Design review of a minibinder against a Rhodospirillales hydrogenase

The starting design is a 92-residue minibinder that lays two helices across strands and loops of a hydrogenase from Rhodospirillales, possibly a single domain of it.

Target sequence: MCLGIPMQVLETDGFTARCTGRGEERRVNVMLIEDVPEGGWVLVHLDRAVRPLEAEEVEPLNRALDAILLAAKGENVDHLFADLIEKATA

Starting design: HFPSKKLNLSNERIEELIRDFAENLEVFRRLAEYSRRTGEGPEEVRILYRRLRRKLEEFLERVTNLTPEHRRRVEEIKRELDRAFEEFEASQ

Predicted starting complex, target first:
């Protein structure tokens, strides 16, 4: 699974940042994107921030990730897709 | 924007960051080649160039304990980035 995950910047020196998200804390390279202040959100792939995220993007992304993980395990995900679509279009 | 805060970093962290800069150069080369080939996103290439170049200059300025060898490696990465960008712009 090569999906990026949303993580919140806790502390940064402009080269790396300590970030938290989805139950993890990581040191993330932030050099490829514009500066994101402490408290801001980034999309993380392989310990690199690949783009900043607006706060409202975080919940839909996490729900999409949850749905993909459940579908991969053979779980029924119809309720997750319906709810996710409604939130994304509201 | 970060203030001009000086950093004293372990040798391990310095080596890791220099390696990251080298990897960022390869990301830049791939983005520039994609854009040259497809015509897509030349402005994104320019934005990434300016960002990466600024980060390299900030690193040289802010890290107080770079050895001469560390400095040579970062300066070489900066020169390679500039060269790759010049080639990209020449293709536009």

Helix 1 reaches the target's T16, N29 and R48, helix 2 follows its loop from L32 to D35, and both meet a hydrophobic patch formed by target F15, M31 and L32. All structures and binding effects here are computed predictions, not laboratory measurements. Each candidate makes a few swaps in the template, the best binder so far.

The first candidate combines F2L and R62V. Binder F2 rests on target T12, D13 and G14, while R62 hydrogen-bonds to the backbone of that D13. The variant is predicted to bind worse than the template. Neither replacement holds a steady contact, and binder K55 leaves target F15, suggesting that this edge of the interface loosens.

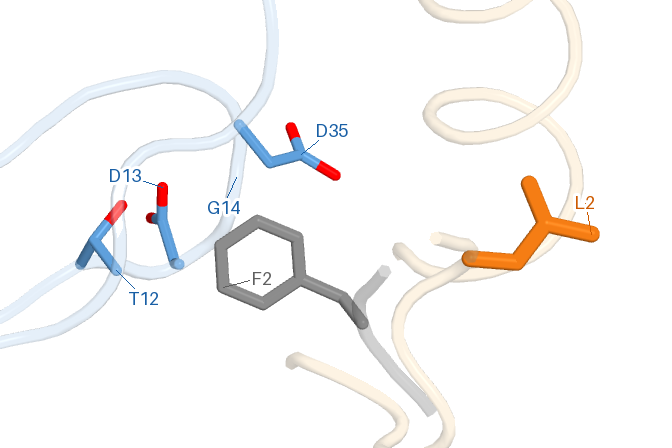
F2L beside target T12, D13, G14 and D35, with the old side chain gray, the new one orange and target residues blue. Here and below, any dashes link polar atoms that lie close in one sampled model; the description keeps to bonds found in a majority of the models.

F21L and R51W change a ring lying against target F15 and M31 and an arginine that bonds to the backbone of target L32 and I33. Were the binder to take them on, the expected result would be a large loss of binding. No reliable placement emerges, so a thinner hydrophobic contact or a crowded loop is only a guess.

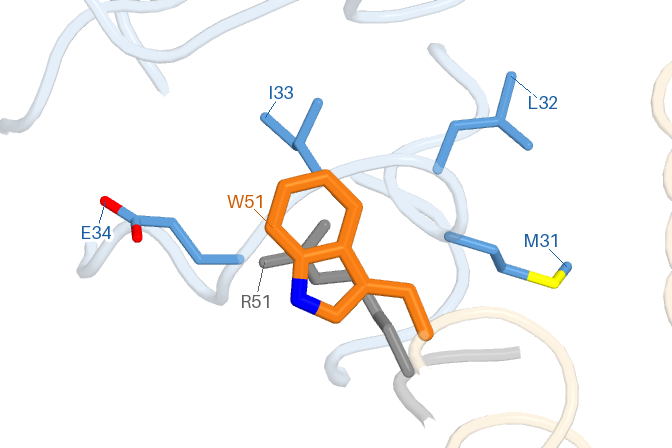
R51W near target M31, L32, I33 and E34.

F2H and L7E alter the binder loop that touches target T12 through F15. The prediction classes the pair as affinity-reducing. Both positions disengage, and hydrogen bonds to target N29 and R48 disappear, although binder R62 gains contact with F15. Polar replacements probably cover the area around that ring poorly.

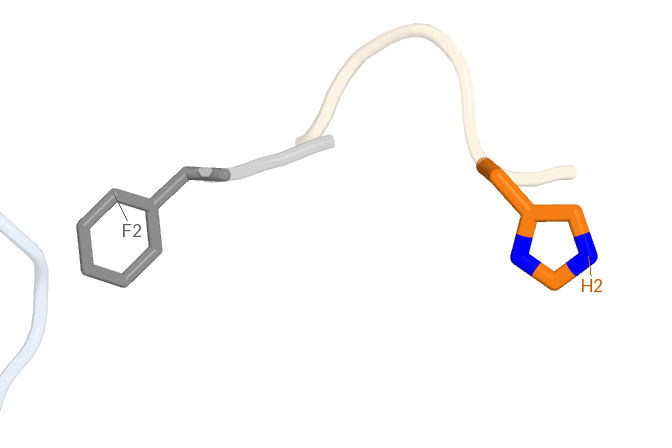
F2H, with the old binder laid onto the new pose.

D20L, N24D and P42V come together. Binder D20 hydrogen-bonds to target N29, N24 touches target L32 and bonds to R48, and P42 has no steady partner. Predicted binding strength grows, and this becomes the template. L20 lies against target M31, while D24 takes over the N29 bond and forms a salt bridge with R48. Binder R51 pairs with target E34 and L52 reaches L32, though F2 lets go. The gain plausibly comes from adding hydrophobic contact while keeping both polar partners satisfied, but no swap is tested alone.

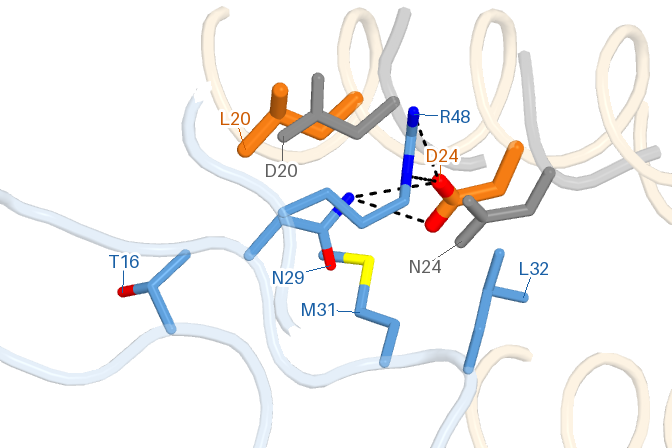
N24D and D20L among target T16, N29, M31, L32 and R48.

L17W and L20Y put aromatic rings where L17 grazes target F15, T16 and M31 and where L20 rests on M31. This is probably a much worse binder, according to the prediction. Its position on the target is uncertain; two large rings may simply not fit there.

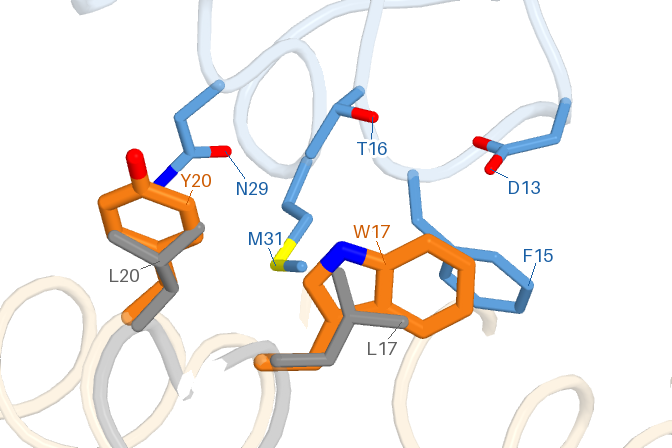
L17W and L20Y near target D13, F15, T16, N29 and M31.

D24N, L48F and F59Y remove the charge facing target R48 and enlarge the residues touching target L32 and F15, respectively. So edited, the binder is expected to bind less strongly. F48 and Y59 keep those contacts, but N24 loses the links to target N29 and R48, which is the likeliest cost.

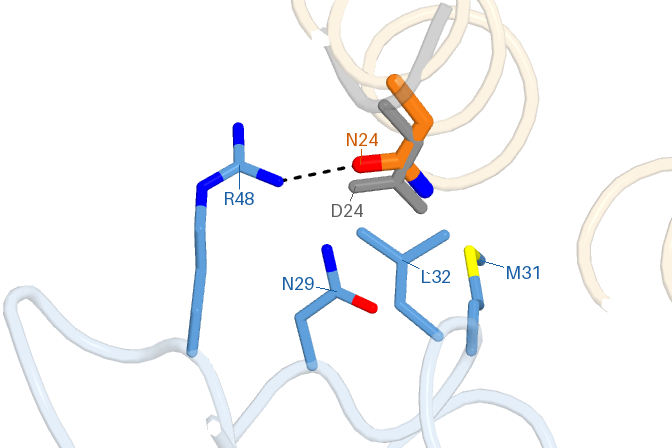
D24N with target N29, M31, L32 and R48.

R13L, R51N and K55H replace three basic residues. R13 bonds to target T16, R51 pairs with target E34, and K55 spans target F15 and M31 while engaging the G14 backbone and D35. The prediction has this variant binding far worse than the template. It finds no dependable pose, perhaps because both salt bridges to the acidic loop are given up at once.

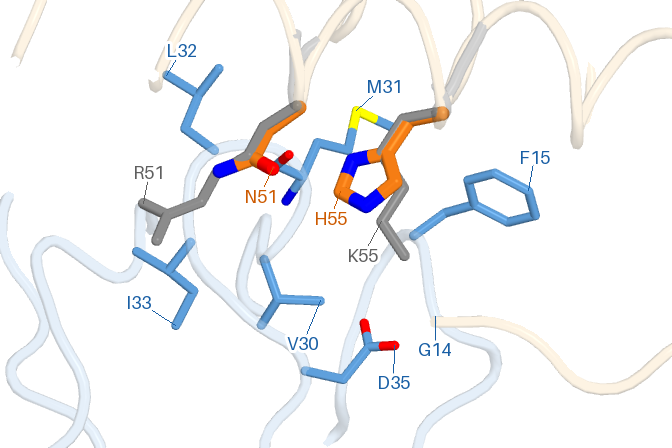
K55H and R51N laid onto the earlier design's pose, near target G14, F15, M31, L32, I33 and D35.

F21Y and F59Q add polarity to two rings that meet target F15, with F21 also touching M31. Adopting them would bring a large predicted loss of binding. Y21 keeps only M31, while Q59 still touches F15. New contacts from binder F2 and L17 apparently cannot make up for poorer hydrophobic cover of the target ring.

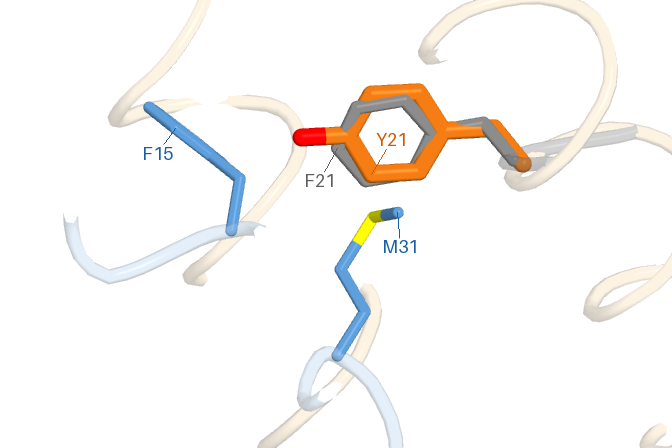
F21Y with target F15 and M31, the old binder laid onto the new pose.

D24S, R51D and L52M change the residues paired with target R48 and E34, plus a leucine on target L32. The computed verdict is affinity-neutral, and the template stays. Both salt bridges go, but S24 keeps the bond to target N29, D51 bonds to the E34 backbone and M52 stays on L32. These contacts, with binder V27 now against R48, may compensate.

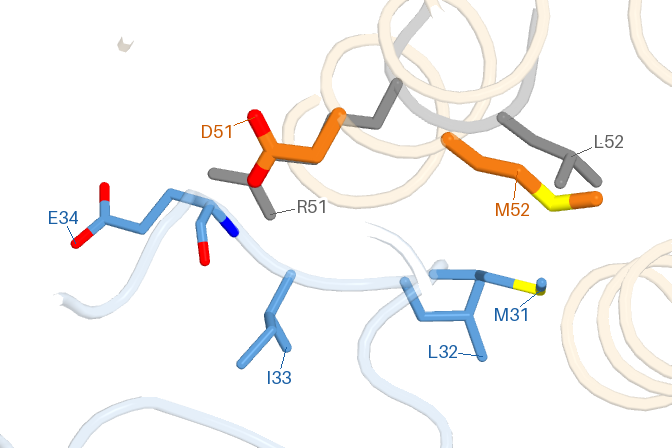
R51D and L52M beside target M31, L32, I33 and E34.

L20R, F21N and R51E make two residues on target M31 polar and reverse the charge facing target E34. Modelled binding strength shrinks sharply, and no trustworthy arrangement is found. Lost hydrophobic cover is a reasonable suspect; negative charge at position 51 is a weaker one, given that aspartate is tolerated.

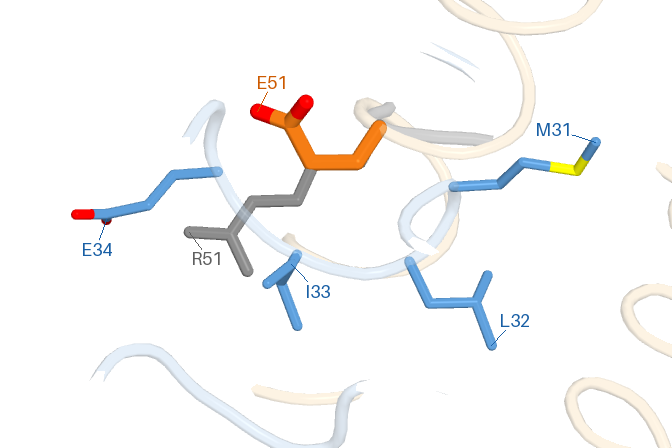
R51E laid onto the earlier design's pose, near target M31, L32, I33 and E34.

R13N, D24I and R51W replace the binder's polar links to target T16, to N29 and R48, and to E34. The prediction marks this as probably a far worse binder. Its placement is unresolved, but isoleucine has no side-chain group to bond with N29, and tryptophan may again suit the loop poorly.

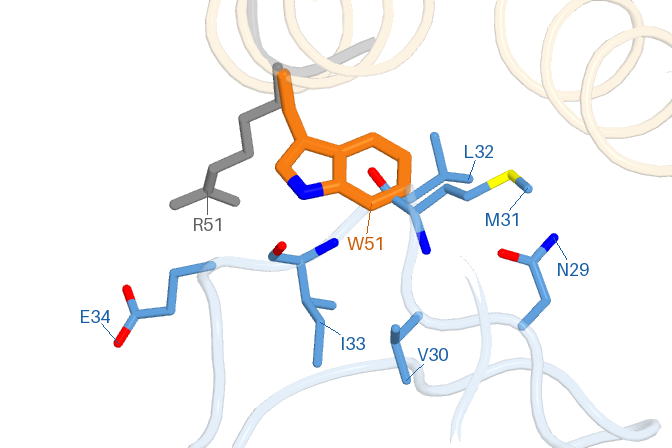
R51W laid onto the earlier design's pose, along target N29 through E34.

L20D and D24N restore the starting residues at the positions facing target M31, N29 and R48. With these swaps, the binder is predicted to hold less strongly. D20 reclaims N29 but leaves M31, N24 touches only target L32, and binder L52 loses its contact. Since V42 remains, this supports the L20 and D24 pair as a source of the earlier gain.

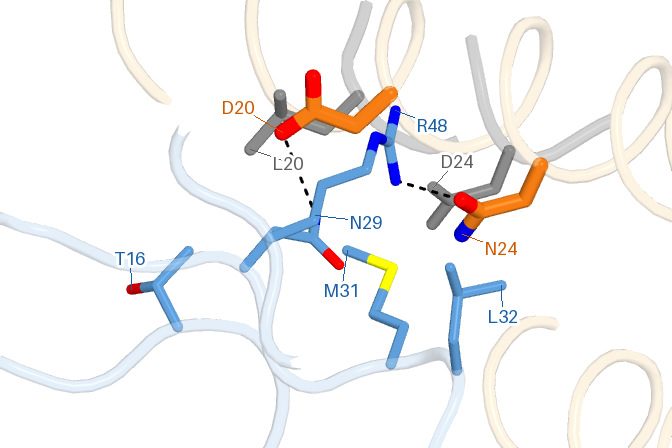
D24N and L20D among target T16, N29, M31, L32 and R48.

N11D, R13E and L66A involve just one contacting residue, R13, which bonds to target T16 near the like-charged R27. The variant is predicted to bind about as well as the template, which stays. None of the new residues engages the target steadily. The T16 bond may be dispensable, or its loss offset by reduced repulsion.

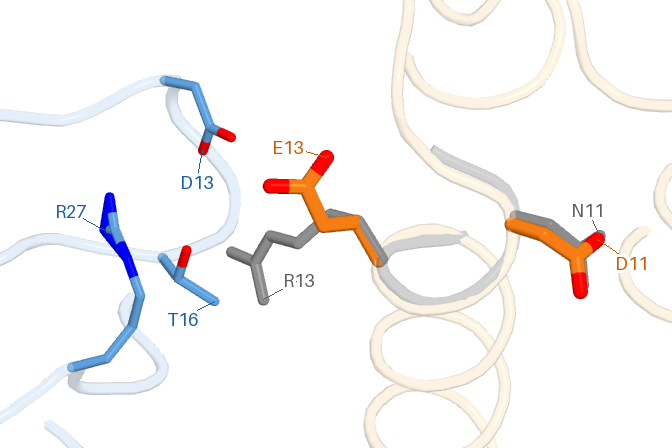
R13E and N11D with target D13, T16 and R27.

H1R, D24W and R51L change a terminus that brushes target D35 and the partners of target R48 and E34. Taking them on would cause a steep loss of modelled binding. There is no reliable pose to inspect, though tryptophan seems ill suited to the polar site between target N29 and R48.

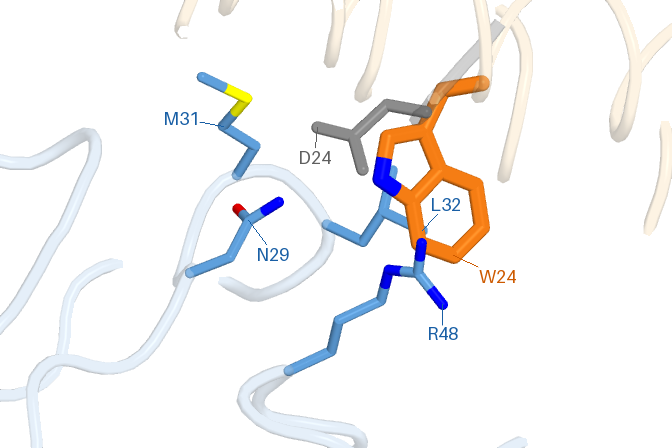
D24W with target N29, M31, L32 and R48.

R51F and E58L put hydrophobic residues where R51 meets target I33 and E34 and where E58 leans on target F15. The pair is computed to be strongly affinity-reducing. F51 lies along target L32 to E34 without the salt bridge, L58 keeps F15, and binder R54 pairs with target D35. These contacts do not explain so large a drop.

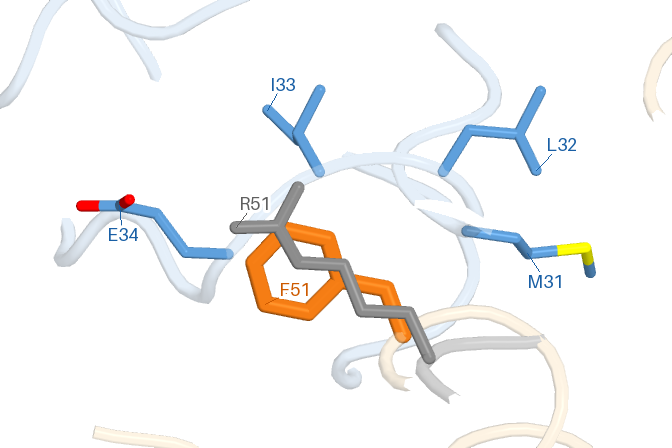
R51F beside target M31, L32, I33 and E34.

F28L and L48K change a ring with no steady target contact and a leucine resting on target L32. Predicted binding strengthens, and both swaps enter the template. L28 now sits against L32, while K48 hydrogen-bonds to its backbone. Engaging that residue through both packing and a polar bond may be the benefit, though the swaps cannot be credited separately.

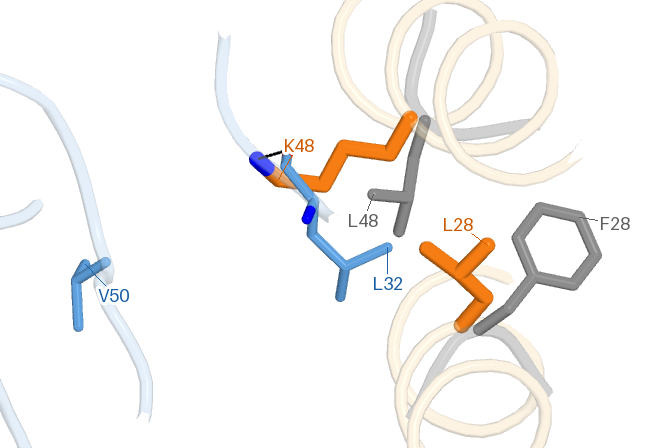
L48K and F28L with target L32 and V50.

R13E, D24N and R29E follow. In this template R13 engages target D13 and T16, D24 links target N29 and R48, and binder R29 has no steady partner. The prediction suggests a neutral change, so the template stays. Neither glutamate makes steady contact, but N24 here hydrogen-bonds to both N29 and R48, which may explain why asparagine is tolerated this time.

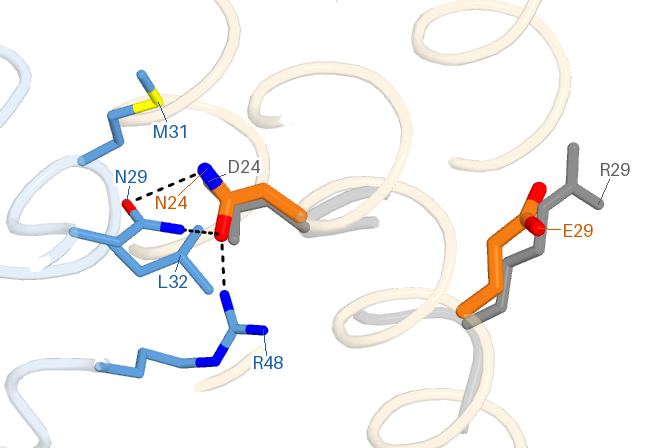
D24N and R29E with target N29, M31, L32 and R48.

R13E, L28F and E58Q alter that same arginine, the leucine on target L32 and the glutamate on target F15. So edited, the binder is expected to bind about as strongly, and the template is kept. E13 and F28 disengage, Q58 stays on F15, and binder F2 returns to target T12 through G14. L28 thus seems dispensable in this setting, although F2 may mask a cost.

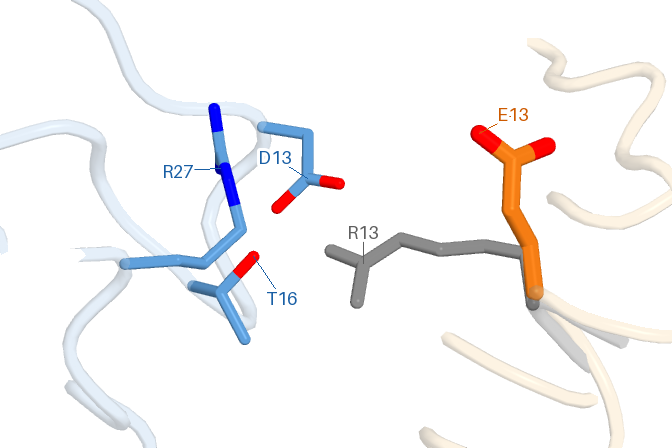
R13E with target D13, T16 and R27.

The best design overall carries D20L, N24D, F28L, P42V and L48K. It is predicted to bind far better than the start, with a confidently modelled interface.

Final design: HFPSKKLNLSNERIEELIRLFAEDLEVLRRLAEYSRRTGEGVEEVRIKYRRLRRKLEEFLERVTNLTPEHRRRVEEIKRELDRAFEEFEASQ

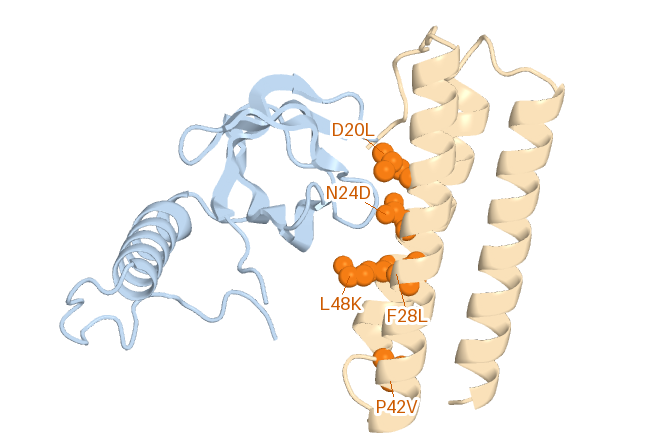
The whole final complex, with the target pale blue, the binder pale orange and side chains that differ from the start as orange spheres.

The predictions favor hydrophobic cover of target F15, M31 and L32, supplied by phenylalanines at binder positions 21 and 59 and leucines at 7, 20, 28 and 52. At position 24 they favor a small polar side chain that bonds to target N29; aspartate also pairs with R48, while serine and asparagine are tolerated in candidates that keep the N29 bond. Around the rim, the best design uses long basic residues, with K48 on the target's L32 backbone, R51 along L32 to E34, and K55 reaching G14 and D35. Binder R13 appears replaceable.

The predictions disfavor large rings at 17 and 20, hydrophobic residues at 24, and replacing F21. Every candidate that changes R51 also fares far worse, except the one with aspartate. All of these swaps come in combinations, so each warning is an inference about the position rather than an isolated effect.